The starting nanobody, the first current lead: DVQLQASGGGSVQAGGSLRLSCVASQNISNFILLGWYRQVPGSQRERVALIVDGSTYYAGSVEGRFTISRDNAKNSIYLQMNNLKPEDSAVYYCRAVNRRAYWGQGTQVTVSS
The target, flagellar protein FliT from Limnobacter, possibly one domain of it: MNQFRPEPDAHPVIALYAQIAEQAARLLRSAQQSQWDEFALQEQQFSQLVQSLNNYPEDPQTLTESEILLRTVYLRQIMNDNDQTHQLVKLRTDELERALVLQNNADRLEKGYGE

Structure prediction before any mutation:
Amino acid sequence: MNQFRPEPDAHPVIALYAQIAEQAARLLRSAQQSQWDEFALQEQQFSQLVQSLNNYPEDPQTLTESEILLRTVYLRQIMNDNDQTHQLVKLRTDELERALVLQNNADRLEKGYGE
Amino acid sequence: DVQLQASGGGSVQAGGSLRLSCVASQNISNFILLGWYRQVPGSQRERVALIVDGSTYYAGSVEGRFTISRDNAKNSIYLQMNNLKPEDSAVYYCRAVNRRAYWGQGTQVTVSS
């Protein structure tokens, strides 16, 4: 359970970080469950949310200390989930590449030598 | 319970330099926010410089003149203040935040024109 939660009056960027953290967790869960069709849709949504951060300066001059801490907690959660997701995506990509090589070899053997 | 001991204040002529130090009684590597604030009598404490999870941020009035740093081995936070101006005169407080928030006692900086 997160120790910090957004206040109702929190700076809008804090709610955006919370949404990004939730979406990063959804991506990780879908990758862990091999739900790659859902993963693809969720990745598109994640990218749109991250792009919305461009509307806000990185300098926390307008954020309270509590908001700075909460942003940091969300950023750590996002980075941790993204690292795990990246490893699962790499494993999936490597598996597909190996399968494609095997299918191509099988096709060549069937076409060229098995006639 | 963390104790913060600030030092290095004093009197200096405009254009001069001072270095503030703040020593913590515990390991500072676990703090998310480390910083320096300052207060002029009759005003709210204002944020001067922060280290947040490795990134540094400065008030616009001090950017380019002040540098915040940390030394985890000495459990210390520093504020190097260059090209000091009379408007920098204030009591300076160090700040450390993790699960709890801590203030140091102030150290006076006086810059004469």

Residues are numbered sequentially along each chain, so binder numbers are not a standard antibody scheme. All complexes here are computer models, and the binding outcomes are predictions made from them; nothing is measured.

The site on the target is a helical face plus the loop leading into it. The helical part offers a nonpolar patch, I68 and L69, with T72 beside it, and charges at E65, R71 and R76. The loop part runs through E58, D59, P60, Q61, L63 and T64. In the starting model, binder CDR1 puts I32 against L69 and T72, and L33 against I68. In CDR2, V52 meets I68, D53 touches T72 and forms a salt bridge with R76, and Y57 lies over D59 and P60. In CDR3, R95 pairs with E65 and V97 rests on L69. Two framework residues help: Y37 hydrogen-bonds to E65, and the R47 side chain hydrogen-bonds to the backbone of P60 and L63.

Mutant 1 is Y57N. Y57 is the CDR2 aromatic lying against D59 and P60 of the target. As for Y57N, the binder ends up binding far worse, by prediction. The model finds no reliable placement for N57. Asparagine is smaller and has no ring, so it probably cannot replace the broad contact with the loop. The starting design remains the current lead.

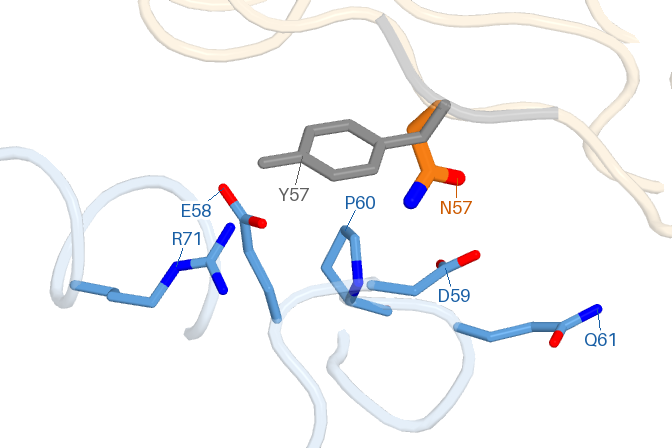
Y57N laid onto the earlier pose, with the old side chain gray, the new one orange, and target residues E58, D59, P60, Q61 and R71 blue. Only one of the repeated predictions is pictured each time, with dashes for its possible hydrogen bonds; some don't hold up in repeat predictions, and the text doesn't count them.

Mutant 2 pairs S55T in CDR2 with R99E in CDR3. Neither old residue holds a lasting contact with the target. Variant S55T, R99E -> predicted affinity parity. T55 and E99 make no lasting contact either, which fits the flat result even though R99E reverses a charge. Y57 picks up a hydrogen bond to R71, with no visible benefit. The lead is unchanged.

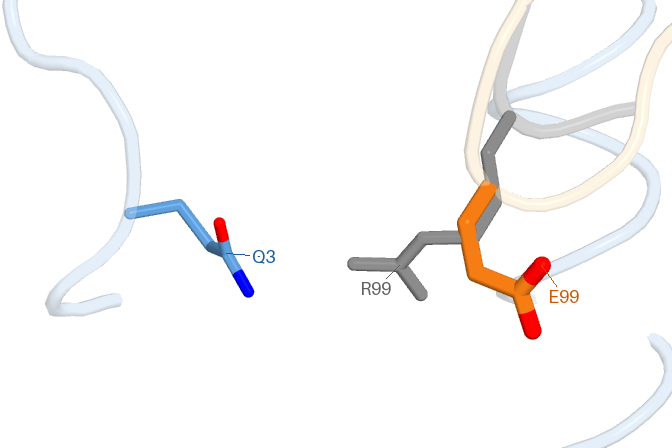
R99E in CDR3, with target residue Q3.

Mutant 3 combines L33M, D53W and R99S. L33 touches I68; D53 touches T72 and salt-bridges R76; R99 has no steady partner. Once the three mutations are introduced, the binder becomes a much weaker binder in the prediction. None of the new side chains settles into a dependable position. Tryptophan has no negative charge to offer R76, which is a likely part of the problem, but the mutations are not separated here. The lead stays.

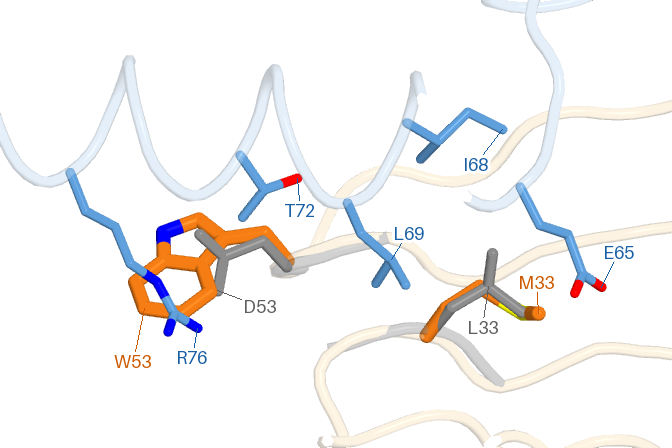
D53W and L33M laid onto the earlier pose, near target residues E65, I68, L69, T72 and R76.

Mutant 4 carries Y57G and R99N. Y57 again starts against D59 and P60, and R99 starts without a steady contact. The Y57G, R99N variant showed reduced predicted binding to the target, a plain loss rather than a collapse. G57 keeps only a faint touch on P60, and N99 reaches nothing lasting. Glycine has no side chain to cover the loop, so the missing ring is the likelier cause. The lead stays.

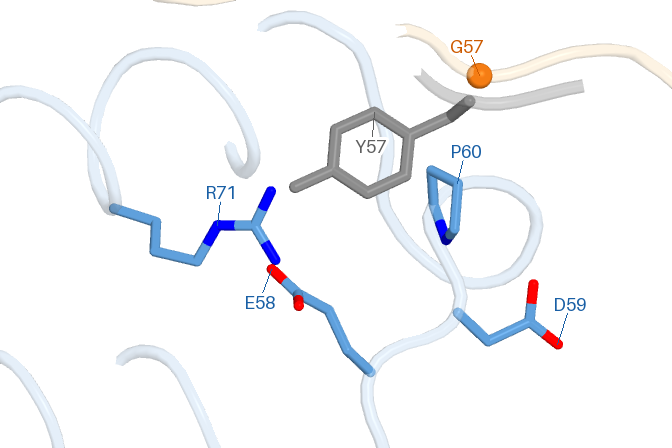
Y57G beside target residues E58, D59, P60 and R71.

Mutant 5 carries V52I, V97A and N98L. V52 meets I68, V97 meets L69, and N98 only grazes L69. Relative to the current lead, this triple mutant probably binds far worse. The model gives no trustworthy position for any of the three replacements. Alanine is smaller than valine and may give up cover over L69, but the loss cannot be assigned to one mutation. The lead stays.

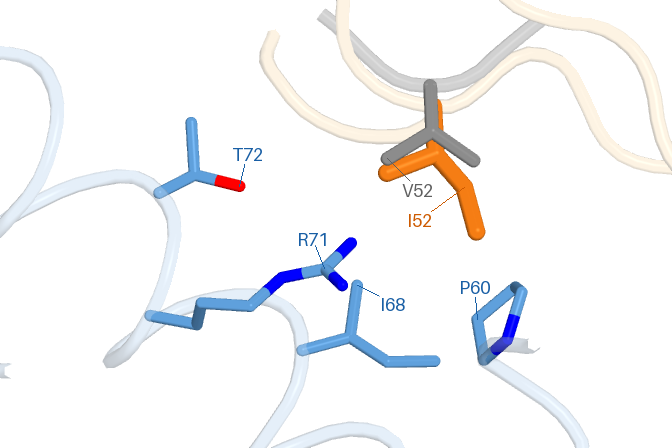
V52I in CDR2, near target residues P60, I68, R71 and T72.

Mutant 6 carries Y57K, A59S and R95Y. Y57 covers D59 and P60, A59 brushes Q61, and R95 salt-bridges E65. Looked at this triple today. Predicted call: sharply reduces binding. All three new residues lack a settled placement. R95Y removes the positive charge facing E65, and Y57K removes the ring over the loop; either could hurt, and the model does not say which matters more. The lead stays.

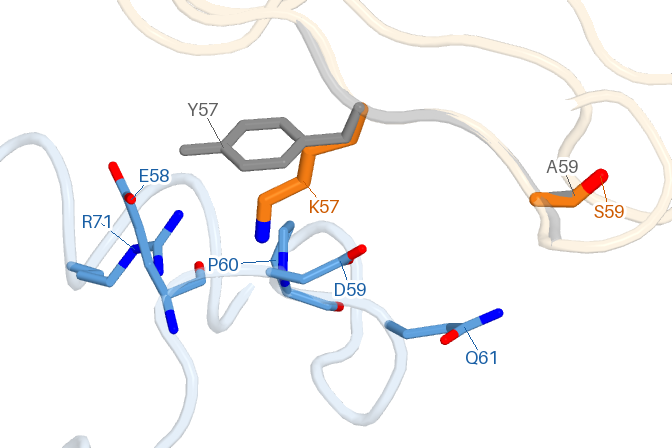
Y57K and A59S laid onto the earlier pose, near target residues E58, D59, P60, Q61 and R71.

Mutant 7 is L50G, at the edge of CDR2, where L50 makes only marginal contact with I68. As for L50G, the binder ends up binding far worse in the prediction. G50 has no reliable pose. So small a contact does not explain so large a drop; glycine's extra backbone freedom may loosen this part of the binder. The lead stays.

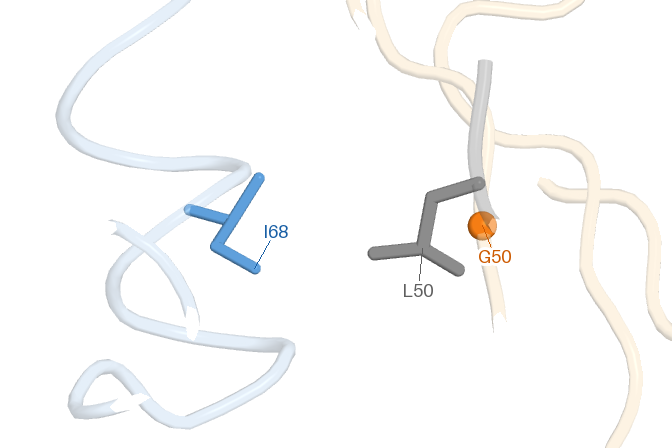
L50G near target residue I68.

Mutant 8 carries D53I and Y57L. D53 holds T72 and the salt bridge to R76, while Y57 covers D59 and P60. Variant D53I, Y57L -> large predicted affinity loss. Neither I53 nor L57 finds a convincing position. Both replacements are nonpolar: one gives up the charge facing R76, the other the aromatic ring, and the two effects are not separated. The lead stays.

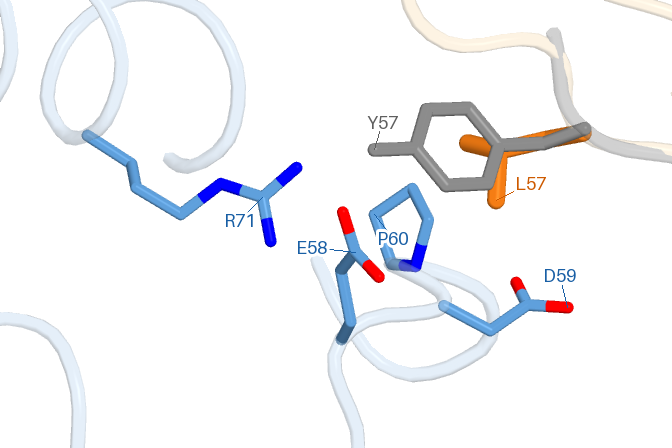
Y57L laid onto the earlier pose, near target residues E58, D59, P60 and R71.

Mutant 9 carries I32W and Y57M. I32 rests on L69 and T72, and Y57 on D59 and P60. Once both are introduced, the binder becomes a far weaker binder, again by prediction. W32 and M57 are both left without a clear pose. Tryptophan is much bulkier than isoleucine and may not fit, while methionine lacks the ring; the blame stays shared. The lead stays.

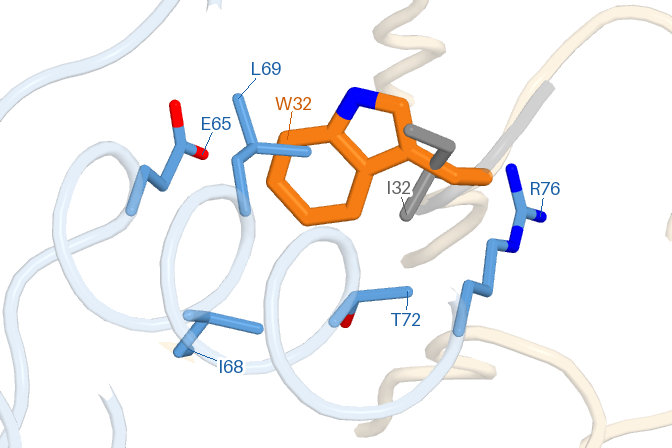
I32W laid onto the earlier pose, near target residues E65, I68, L69, T72 and R76.

Mutant 10 is L33I, a change of shape with little change of size or polarity. L33 in CDR1 touches I68. The L33I variant showed improved predicted binding to the target. I33 now contacts E65, I68 and L69, so the branched side chain appears to cover more of the helical face. This is a single mutation, so the gain belongs to it. The start carrying L33I becomes the current lead.

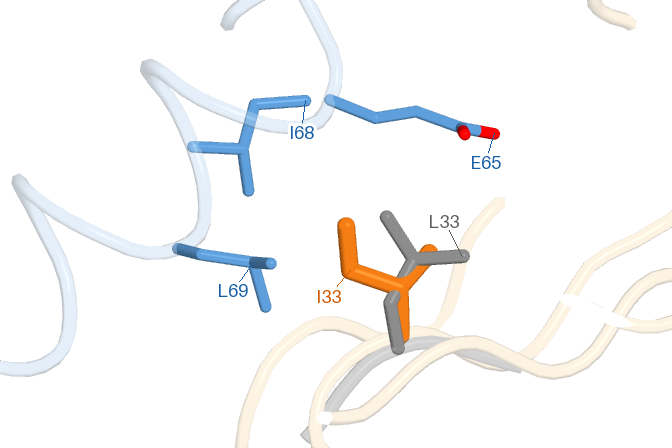
L33I against target residues E65, I68 and L69.

Mutant 11 is D53S on the new lead. D53 still touches T72 and salt-bridges R76. Relative to the current lead, D53S probably binds far worse. S53 has no dependable placement. Serine is polar but uncharged, so the likely cost is the charge pairing with R76. With only one mutation made, the loss points directly at this position. The lead keeps D53.

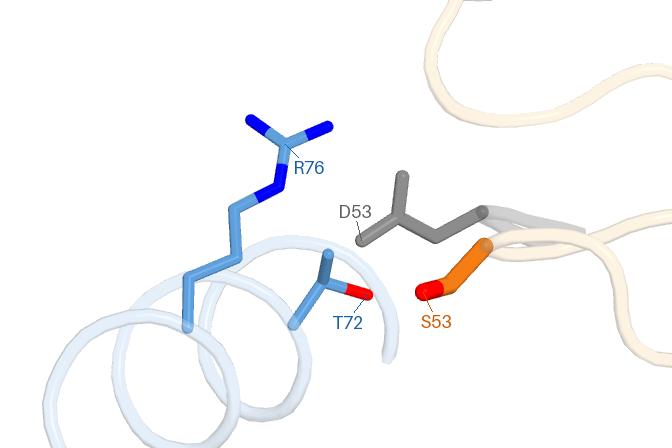
D53S laid onto the earlier pose, near target residues T72 and R76.

Mutant 12 carries I33L and N98D. I33 spans E65, I68 and L69; N98 grazes L69. Looked at this pair today. Predicted call: reduces binding. L33 keeps E65 and L69 but drops I68, and D98 has no lasting contact. The narrower reach of leucine is a plausible reason and agrees with the earlier L33I result, though N98D may contribute. The lead keeps I33 and N98.

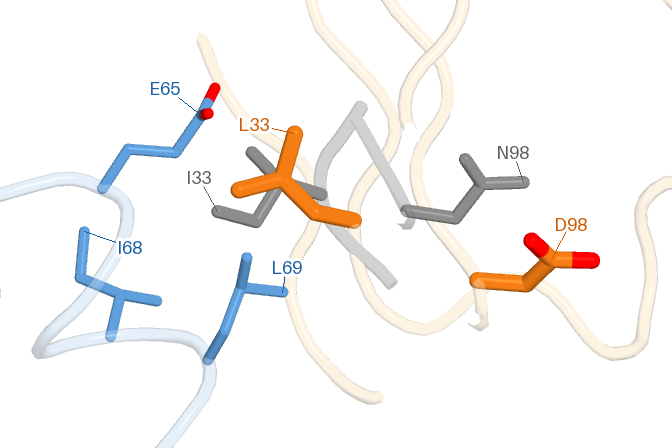
I33L and N98D near target residues E65, I68 and L69.

Mutant 13 carries I33L and D53S. I33 covers E65, I68 and L69, and D53 holds T72 and R76. As for this pair, the binder ends up binding far worse in the prediction. Both new residues lack a firm pose. D53S alone already gives a large loss, so losing the negative charge probably accounts for much of this one; any added effect of I33L cannot be read out. The lead stays.

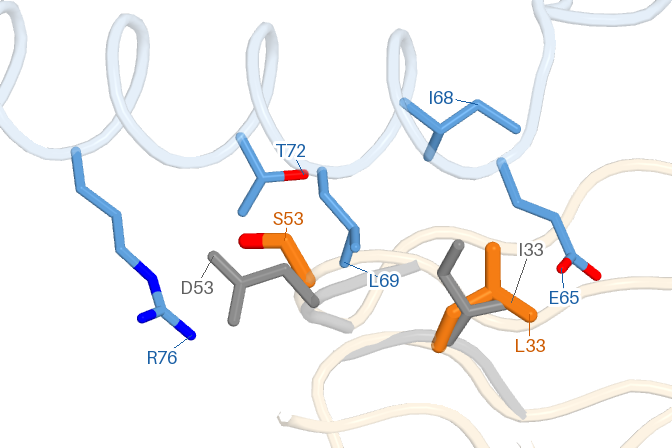
D53S and I33L laid onto the earlier pose, near target residues E65, I68, L69, T72 and R76.

Mutant 14 carries V97N and R99S, both in CDR3. V97 rests on L69, and R99 has no steady contact. Variant V97N, R99S -> predicted affinity gain. N97 gives up L69 and hydrogen-bonds to E65 instead, while R95 now also lies against E65. S99 still reaches nothing lasting. A polar side chain suits a charged neighbour, so V97N is the likelier source, but R99S was not tested apart from it. Both join L33I in the current lead.

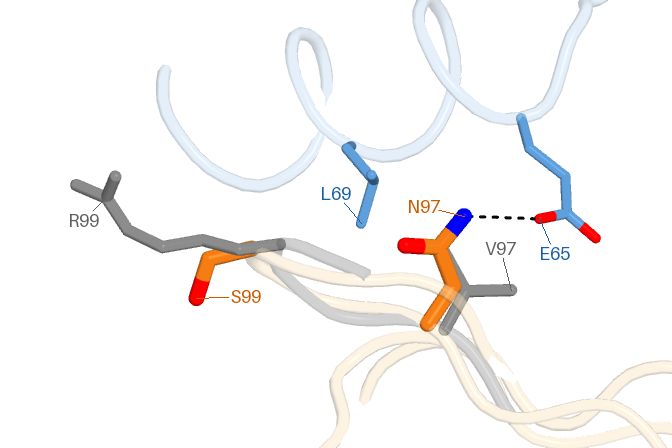
V97N and R99S near target residues E65 and L69.

Mutant 15 is Y58D in CDR2. The backbone of Y58 hydrogen-bonds to Q61. Once Y58D is introduced, the binder becomes neither a tighter nor a weaker binder, as predicted. D58 loses that bond and only skims D59 and Q61. The tyrosine ring was not among the contacts, which may be why replacing it costs so little. The lead keeps Y58.

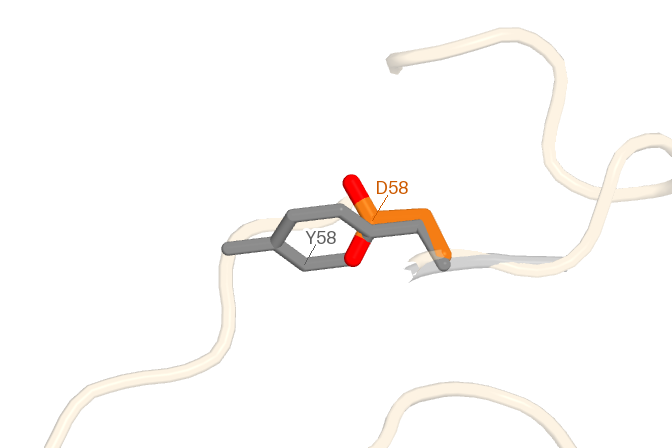
Y58D in CDR2, with no target residue close enough to be drawn.

Mutant 16 carries S55T, Y58D and A59K. S55 has no steady contact, Y58 offers its backbone bond to Q61, and A59 grazes Q61. The triple variant showed improved predicted binding to the target. Yet T55, D58 and K59 make no lasting contact, so the contacts do not explain the gain. Y58D alone was neutral, and S55T was neutral alongside R99E; A59K is the new element, but its own effect is not isolated. All three join the current lead.

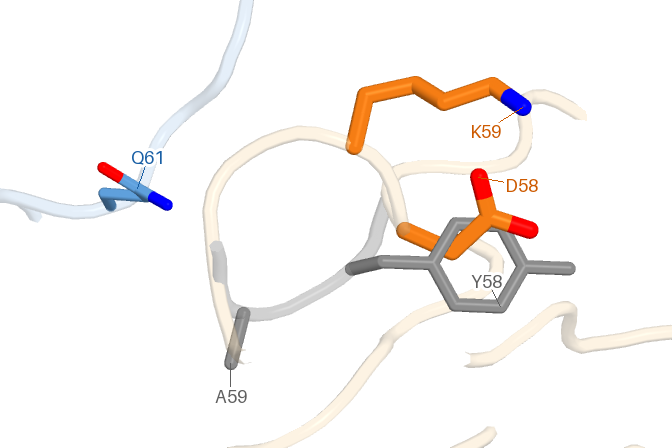
Y58D and A59K near target residue Q61.

Mutant 17 carries I32L, I33R and D53L. In the lead, I32 touches L69, T72 and R76; I33 covers E65, I68 and L69; D53 holds T72 and R76. Relative to the current lead, this triple probably binds far worse. No new side chain has a credible pose. I33R puts a charge at a nonpolar patch and D53L removes one facing R76; both are plausible causes, not separable here. The lead stays.

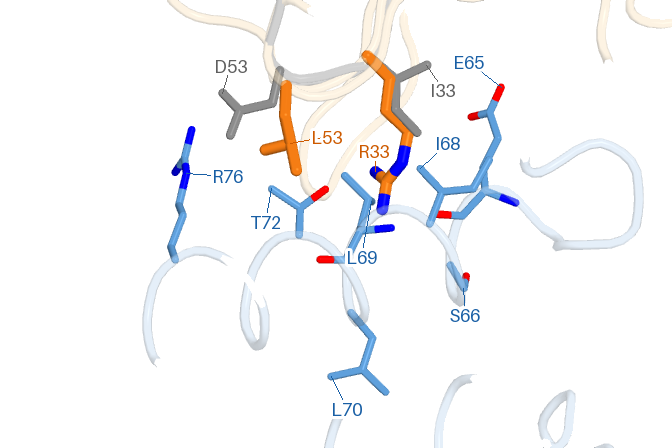
D53L and I33R laid onto the earlier pose, near target residues E65, S66, I68, L69, L70, T72 and R76.

Mutant 18 carries I33L, R95F and N97D. I33 covers E65, I68 and L69, R95 touches and salt-bridges E65, and N97 hydrogen-bonds to E65. Looked at this triple today. Predicted call: strongly reduces binding. All three replacements are left unplaced. R95F removes a positive charge facing E65 and N97D adds a negative one, so poorer charge matching is the likely theme, with no single culprit. The lead stays.

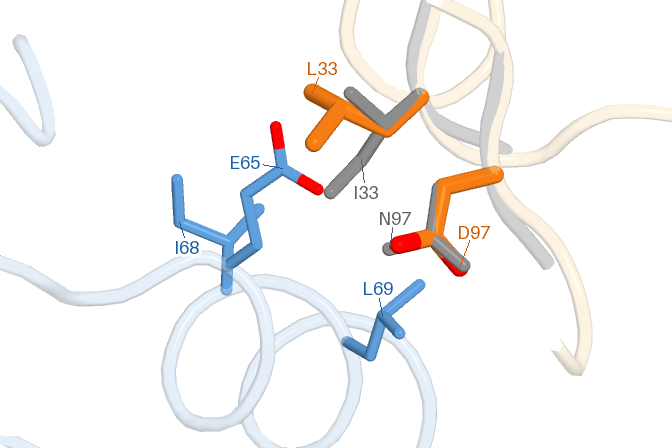
I33L and N97D laid onto the earlier pose, near target residues E65, I68 and L69.

The best design overall is the lead from mutant 16, carrying L33I, S55T, Y58D, A59K, V97N and R99S: DVQLQASGGGSVQAGGSLRLSCVASQNISNFIILGWYRQVPGSQRERVALIVDGTTYDKGSVEGRFTISRDNAKNSIYLQMNNLKPEDSAVYYCRANNSRAYWGQGTQVTVSS

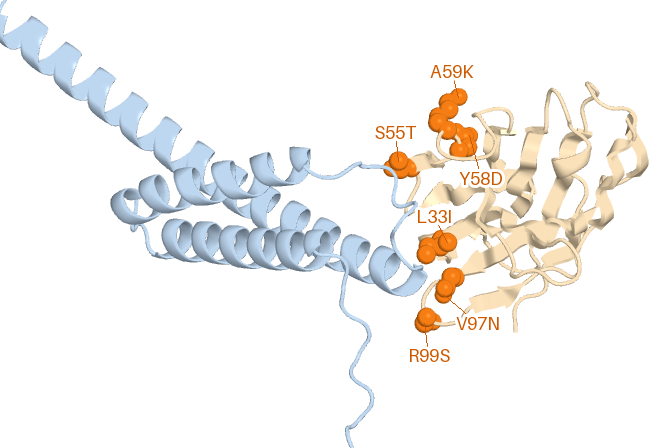
The whole final complex, with the target pale blue, the binder pale orange, and the side chains that differ from the start as orange spheres.

It is predicted to bind far better than the start, and its modelled interface is confident. Y57 now also reaches E58, and the backbone of G60 hydrogen-bonds to Q61.

What the predictions favor is a nonpolar centre with matched charges around it. I68 and L69 want compact nonpolar side chains from I32, I33 and V52. At 33, isoleucine is favored over leucine; the changes tried at 32 and 52 all came in losing groups, so those lessons are softer. R76 wants the negative charge of D53: every replacement there goes with a large predicted loss, and D53S shows it alone. The D59 and P60 loop wants the Y57 ring: asparagine fails alone, and glycine, lysine, leucine and methionine all fail in company.

E65 wants positive or polar partners. R95 is best kept, N97 looks favorable, and Y37 also bonds to it. R47, which holds the loop backbone, was never varied, nor was Y37. L50 deserves care despite its slight contact, since glycine there is predicted to be very costly. Positions 55, 58 and 99 tolerate change, while the benefit seen with A59K remains unexplained. The things to avoid are losing the charge at 53, losing the ring at 57, and placing a negative charge near E65.